# Designing a nanobody against a flagellar FlbD family protein

The target is a flagellar FlbD family protein from Pigmentibacter, possibly just one domain of it.

Target sequence: MIKLTRIDGTEIFLNHMNIQWIECIPDTTITVMNGARIIVKEKIEEVLNLIRVELKIEQQLTVASPENYFLNTKFENEEKSSQKT

Starting nanobody (both chains are numbered sequentially): DVQLVESGGGLVNPGGSLRLSCAASGRTSSIAITGWFRQAPGKEREFVVAIVSDFVPKDAVSLEGRFTISRDNAKNTVYLQINSLRPEDTAVYYCASSTRFYPYGPYPPENYDYWGQGTLVTVSS

The two are predicted to dock like this:
């Protein structure tokens, strides 16, 4: 779960695995798997950073591979994660 | 709509360098991702690298130490620096952009909404 702030200032907890895509219109608009759209105050980089922290991945700020932004950064943070160490 | 124009291609010797430019115009504030692709003669178009557009870049990111992407927000321009050029780098280089960023999805060419016309890079053999 990641904590985001709706445009009206209320908090939402989102299962990041449900995110299909993110748009900038100009506010960050998250479309989830069921087609619902959530407009949040966080910029796209902040949303991606929250997901990275939740997945315990080393920092990645750009796309370096054609397959998947987060799958190409390796999810297993060895000793501290729970893959845990 | 968004329009993309590449420039900076040319003929270079092996070991040389080029900087490609992708100038964006139109509704550029809606761009979530800008990427570079290349297509060698007789081959499929292949992904090179991309950058998330809302990030204010201070550093270029290099895939193999030879390719570096950067952005100048004041000019709405994304750059691809190509160093240590080899004959196999000969291709038409395209920039592409999308209004959608897919954190868990693939980035095939069909996920990009806008394309430039391409700029030819030729590395002599």
């Amino acid at each position: 779960m990641i904590k985001l702030t709706r445009i009206d200032g209320t908090e939402i907890f989102l299962n990041h695995m449900n995110i299909q895509w993110i748009e900038c219109i100009p506010d960050t608009t998250i479309t989830v798997m069921n087609g619902a759209r959530i407009i949040v105050k966080e910029k796209i980089e902040e949303v991606l950073n929250l997901i990275r922290v939740e997945l315990k991945i080393e920092q990645q700020l750009t796309v370096a591979s054609p397959e998947n932004y987060f799958l190409n950064t390796k999810f297993e943070n060895e000793e501290k994660s729970s893959q845990k160490t | 709509d968004v329009q993309l124009v590449e420039s900076g291609g040319g003929l270079v010797n092996p070991g040389g360098s080029l900087r490609l430019s992708c100038a964006a115009s139109g509704r550029t504030s809606s761009i979530a991702i800008t990427g570079w692709f290349r297509q060698a003669p007789g081959k499929e178009r292949e992904f090179v690298v991309a950058i998330v557009s809302d990030f204010v870049p201070k550093d270029a990111v290099s895939l193999e130490g030879r390719f570096t992407i950067s952005r100048d927000n004041a000019k709405n321009t994304v750059y691809l620096q190509i160093n240590s050029l080899r004959p196999e780098d000969t291709a038409v280089y395209y920039c592409a952009s999308s209004t959608r960023f897919y954190p868990y999805g693939p980035y095939p060419p069909e996920n990009y909404d806008y394309w430039g016309q391409g700029t030819l890079v030729t590395v002599s053999s």

All structures and outcomes here were predicted by computer, and none was measured.

Trial 1. I33S/D54E/P103G ranked worse than the starting nanobody, which remained the working design. Binder I33 in CDR1 had rested against target V63, and P103 in CDR3 against target I19; their smaller replacements kept no stable contact. In CDR2, E54 lost aspartate's contact with target I44 and only grazed the like-charged E45. The binder docked differently, perhaps for lack of nonpolar contact.

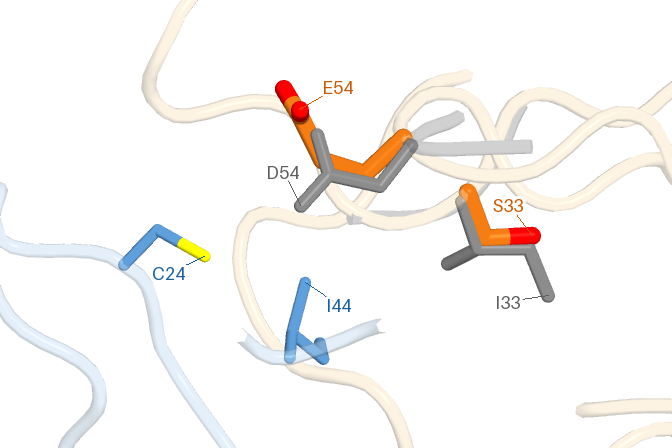
D54E and I33S near target C24 and I44, with the old binder overlaid on the new pose, old side chains gray, new ones orange and target residues blue. Only one of the repeated predictions is pictured each time, with dashes for its possible hydrogen bonds; the text counts only contacts that most of the models share.

Trial 2. S29G/P103Q was predicted to be neutral and was not kept. CDR1 position 29 brushed target C24 either way. Q103 left target I19 for Q20 and F75, forming a main-chain hydrogen bond with Q20. However, the binder shifted and its Y104 stopped packing against target H16 and M17, so gains and losses may have cancelled.

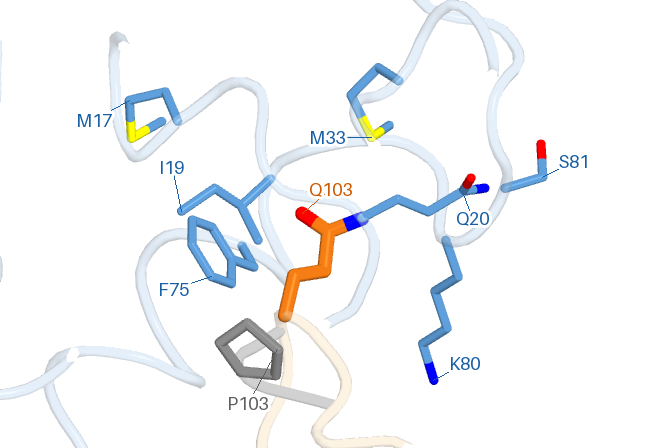
P103Q with target I19, Q20 and F75.

Trial 3. R100W/P103R/Y104A, all in CDR3, scored far below the working design. No reliable binding arrangement emerged. The mutations removed binder R100's salt bridge to target E23, put a charge where proline had met target I19, and deleted the ring that had touched target H16, M17 and F70. Any of these could have been costly.

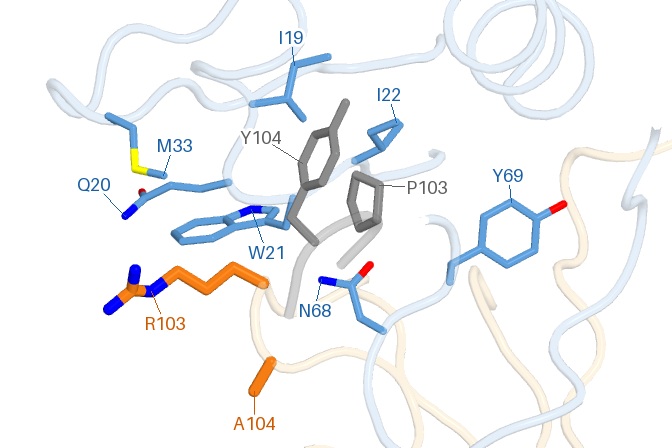
P103R and Y104A overlaid on the earlier pose, near target I19, Q20 and W21.

Trial 4. With V56T/P103L, computed binding went up, and this became the working design. L103 lay against target L71 rather than I19, a natural pairing of nonpolar side chains. T56 in CDR2 only skimmed target E45, where valine had made no lasting contact. As the binder shifted, its A50 and V52 gained backbone hydrogen bonds to target A64 and T62, respectively, which may also have helped.

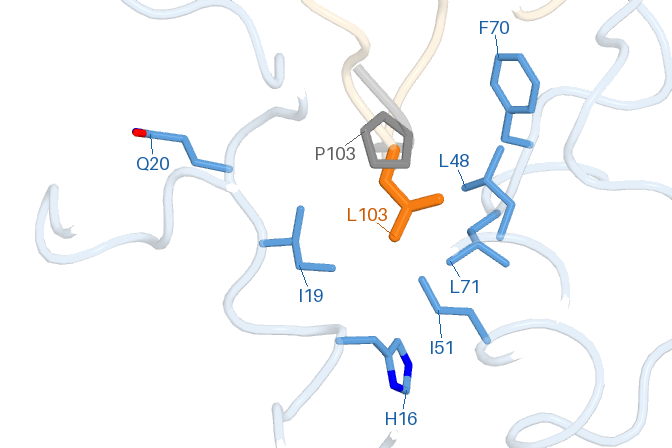
P103L with target I19, L48, I51 and L71.

Trial 5. I33D/R100F/N111K was predicted to be strongly deleterious. The model could not place this binder with confidence. Aspartate put a charge where isoleucine had by now been touching target F70, and phenylalanine could not replace arginine's ionic pairing with target E23. Binder N111 in CDR3 had made no regular contact.

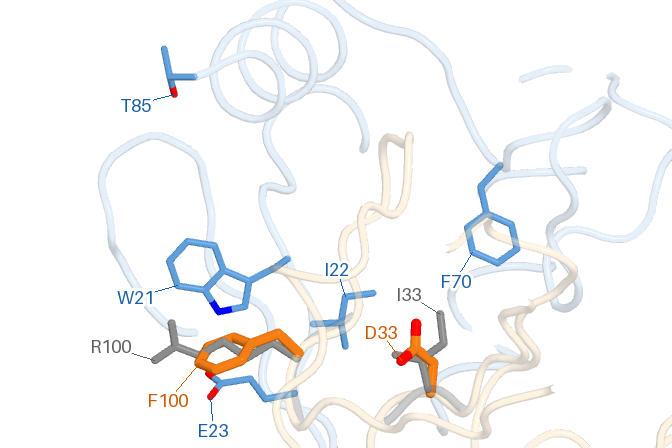
R100F and I33D near target W21, E23 and F70.

Trial 6. T99V/F101I/Y102N ranked much worse than the working design. Binder F101 had lain against target I22, I44, L48 and F70, whereas isoleucine kept only the backbone bond to I22. N102 merely grazed target W21, against which tyrosine had packed. V99 gained a backbone bond to target C24 in the shifted complex, but this apparently could not offset the loss of the aromatic rings.

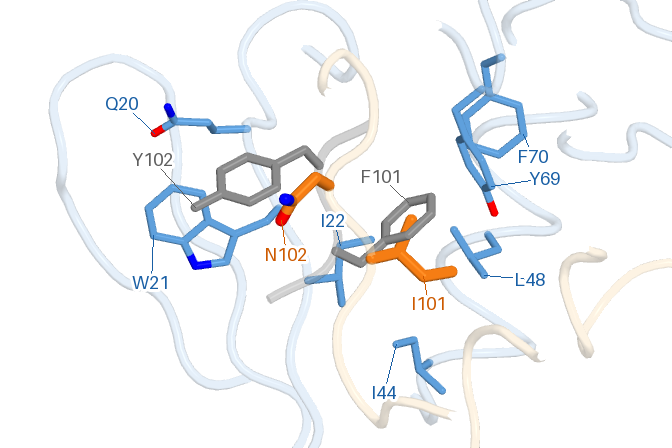
F101I and Y102N with target W21, I22, I44 and L48.

Trial 7. For R100L/Y102T, predicted affinity was far lower. No trustworthy complex was obtained. Both original binder residues had leaned on target W21, and arginine had also paired with the neighboring E23. This exposed strand probably suits long or flat side chains better than leucine and threonine.

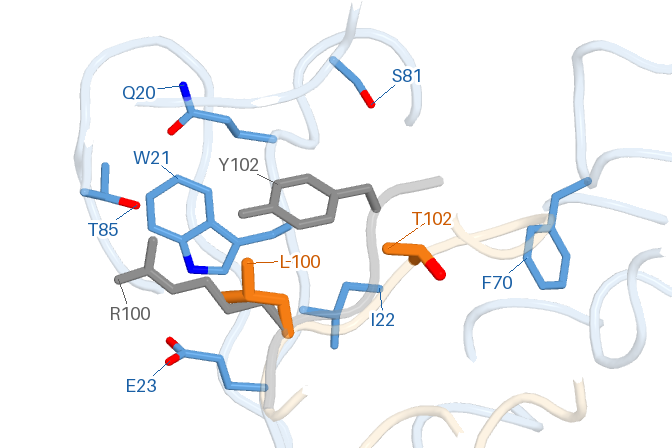
R100L and Y102T overlaid on the earlier pose, near target W21 and E23.

Trial 8. S53A/F55H/P108L scored above the working design and replaced it. In CDR2, H55 gave up phenylalanine's contact with target T62 but hydrogen-bonded to target E45, a plausible advantage of a polar ring beside a carboxylate. Binder positions 53 and 108 made no consistent contact before or after. Elsewhere, binder T56 gained a hydrogen bond to target E45, and L103 reached target I19 and Y69, so histidine cannot take sole credit.

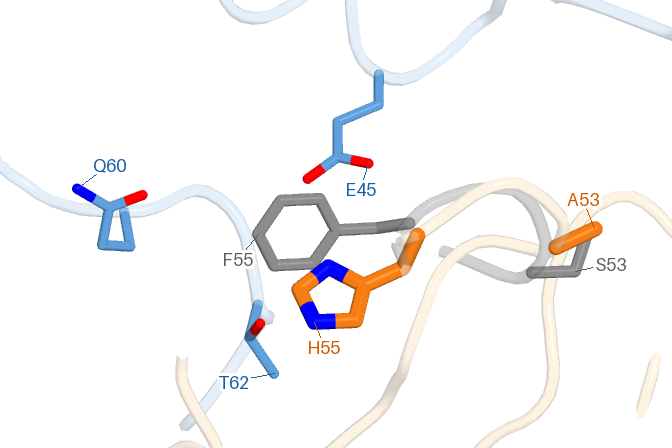
F55H and S53A near target E45, Q60 and T62.

Trial 9. V52M/F101M/P106K sent computed binding sharply down. The docking was too uncertain to read. Previously, binder V52 and F101 had both met target I44, F101 had also reached L48, and P106 had rested on target V63 and Y69. Flexible methionines and a charged lysine may fit these largely nonpolar surfaces poorly.

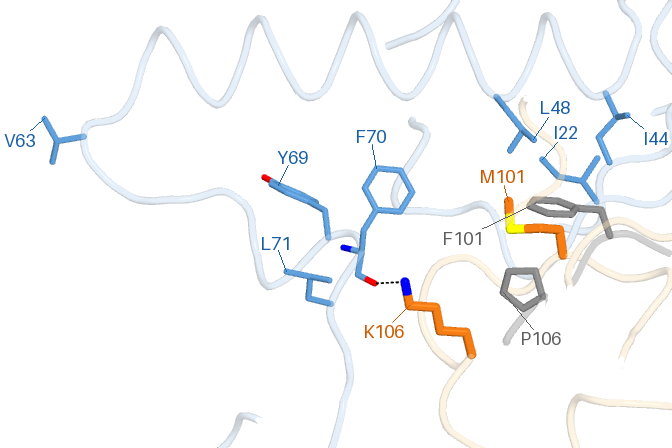
F101M and P106K near target I44, L48, V63 and Y69.

Trial 10. R100W/L103V was predicted to be deleterious. W100 still lay against target W21 and E23 and reached K84, but the salt bridge was gone. The shorter V103 kept target I19 and picked up I22 and L48, while losing I51, L71 and the hydrogen bond to Y69. The binder shifted, and either the missing charge or the reduced reach could explain the decline.

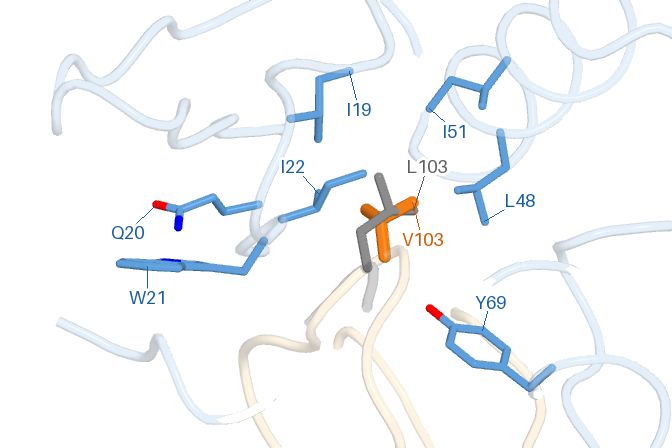
L103V with target I19, I22, L48 and I51.

Trial 11. T56D/D59R, in CDR2, ranked level with the working design and was set aside. R59 formed a salt bridge with target E45, where aspartate had only brushed Q60 and T62. Meanwhile D56 lost threonine's hydrogen bond to E45 and brought a like charge near it. The effects may have balanced.

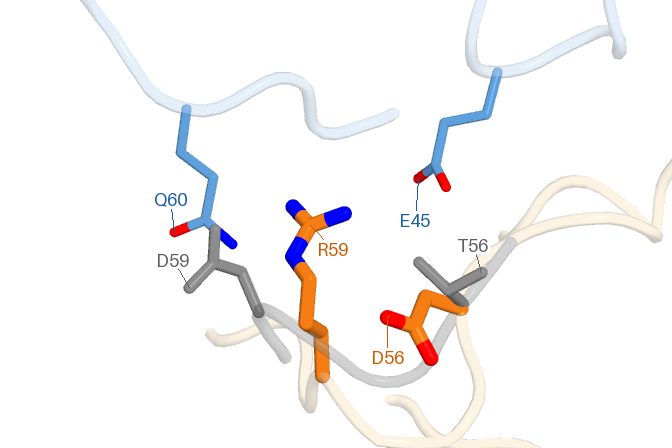
D59R and T56D near target E45 and Q60, with the old binder overlaid on the new pose.

Trial 12. D59Y/P106V scored below the working design. Y59 made only glancing contact with target F75, and V106 traded proline's seat on target V63 and Y69 for F70. The binder moved, and its framework residue F47 left target A64 and S65 for Y69. Proline's rigidity may have helped hold CDR3 in place.

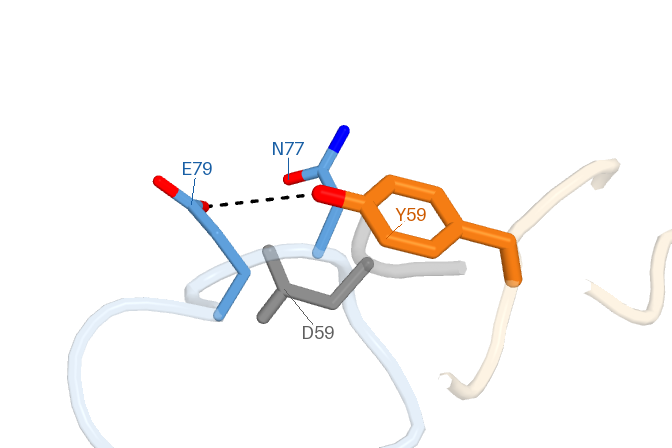
D59Y near target N77 and E79, with the old binder overlaid on the new pose.

Trial 13. Predicted affinity was much lower with R100N/L103S. No dependable model of the complex resulted. Asparagine lacks the charge that had paired with target E23, and serine is probably too small and polar to cover target I19, I51 and L71 as leucine had.

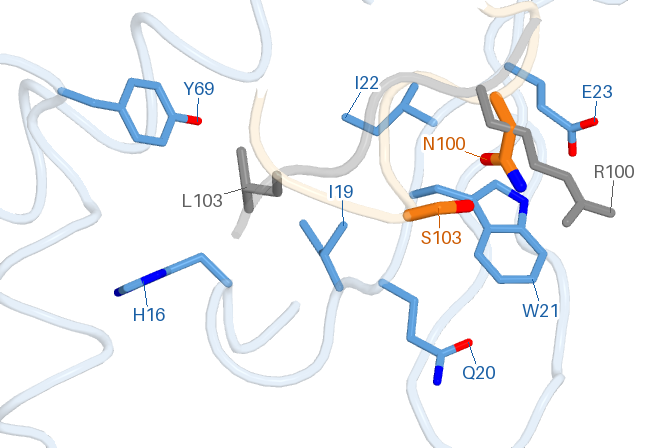
L103S and R100N overlaid on the earlier pose, near target I19, W21 and E23.

Trial 14. D54Y/R100H/F101P ranked far worse. Its placement on the target was unresolved. Binder D54 had hydrogen-bonded to the backbone of target I44 and E45, where tyrosine may be too bulky. Histidine is a shorter, mostly uncharged stand-in for arginine, and proline lacks both phenylalanine's aromatic ring and the amide hydrogen used in strand pairing, relevant beside target I22.

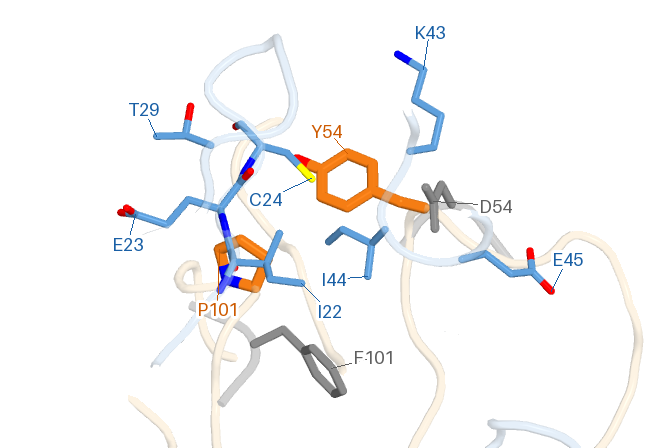
D54Y and F101P overlaid on the earlier pose, near target I22, I44 and E45.

Trial 15. Computed binding dropped steeply for R100W/F101V. Again no credible arrangement was found. This loss exceeded that of trial 10, which shared R100W, suggesting that valine at 101 was too short to reach target I44 and L48, although the absence of L103V also distinguished the variants.

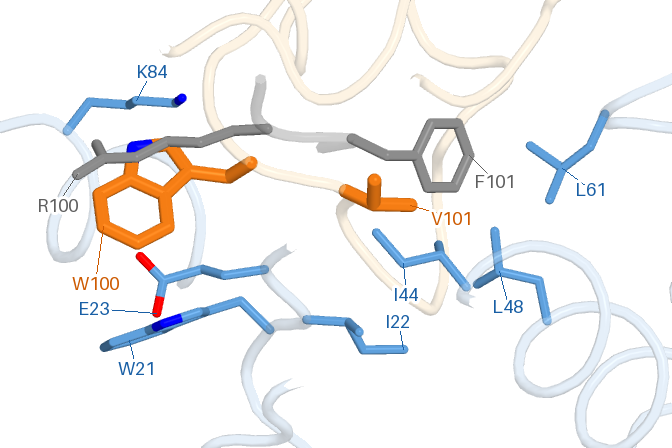
F101V and R100W near target W21, E23, I44 and L48.

Trial 16. D54T/L103F was predicted to be beneficial and became the working design. F103 kept leucine's contacts and added target L48, probably filling the nonpolar patch more fully. T54 gave up aspartate's hydrogen bonds but removed a negative charge beside target E45, resting against E45 and T62. Binder H55 gained a backbone hydrogen bond to E45 as T56 lost its own. Either mutation could account for the gain.

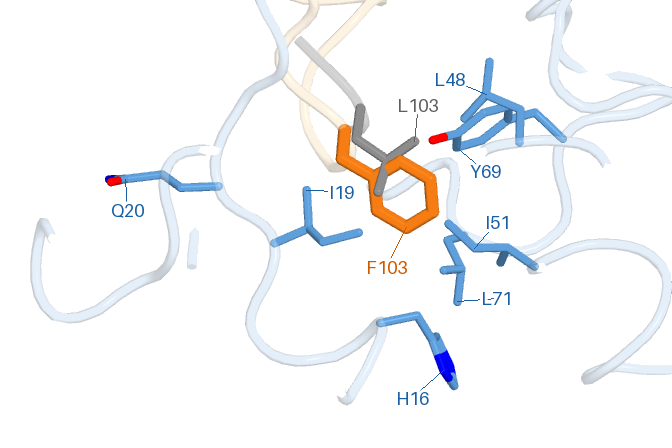
L103F with target I19, L48, I51 and L71.

The best design overall was that of trial 16, which carried S53A/D54T/F55H/V56T/P103F/P108L. It ranked far above the start, with a confidently modelled interface.

Final sequence: DVQLVESGGGLVNPGGSLRLSCAASGRTSSIAITGWFRQAPGKEREFVVAIVATHTPKDAVSLEGRFTISRDNAKNTVYLQINSLRPEDTAVYYCASSTRFYFYGPYLPENYDYWGQGTLVTVSS

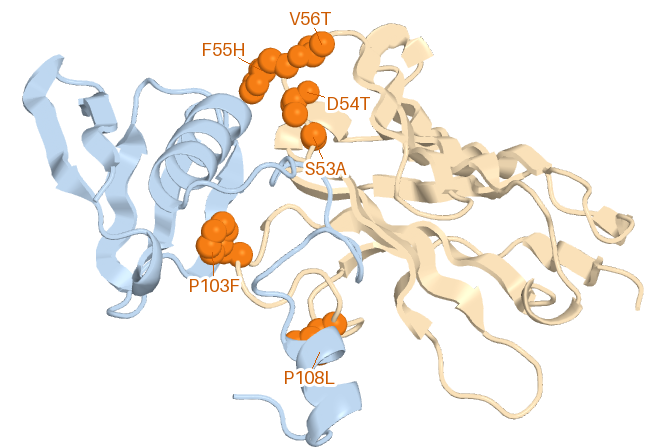
The final complex, with the target pale blue, the binder pale orange and the changed side chains as orange spheres.

The predictions favor a binder whose CDR3 pairs backbone to backbone with the target strand at Q20 and I22. Along it, they favor arginine at 100 for target E23, phenylalanine at 101 for I44 and L48, tyrosine at 102 for W21, and a large nonpolar residue at 103 for I19, L48, I51 and L71. Binder Y104 and P106 appear worth keeping, against target M17 and Y69, respectively. In CDR2, the favored design used uncharged polar residues at 54 and 55 beside target E45, while binder F47, A50 and V52 held the target's T62 to P66 loop.

The changes to avoid are losing the charge at 100, replacing the rings at 101 or 102, and putting small residues at 103. Every variant that did so ranked worse, though each carried other mutations too, so these single-position preferences remain inferences.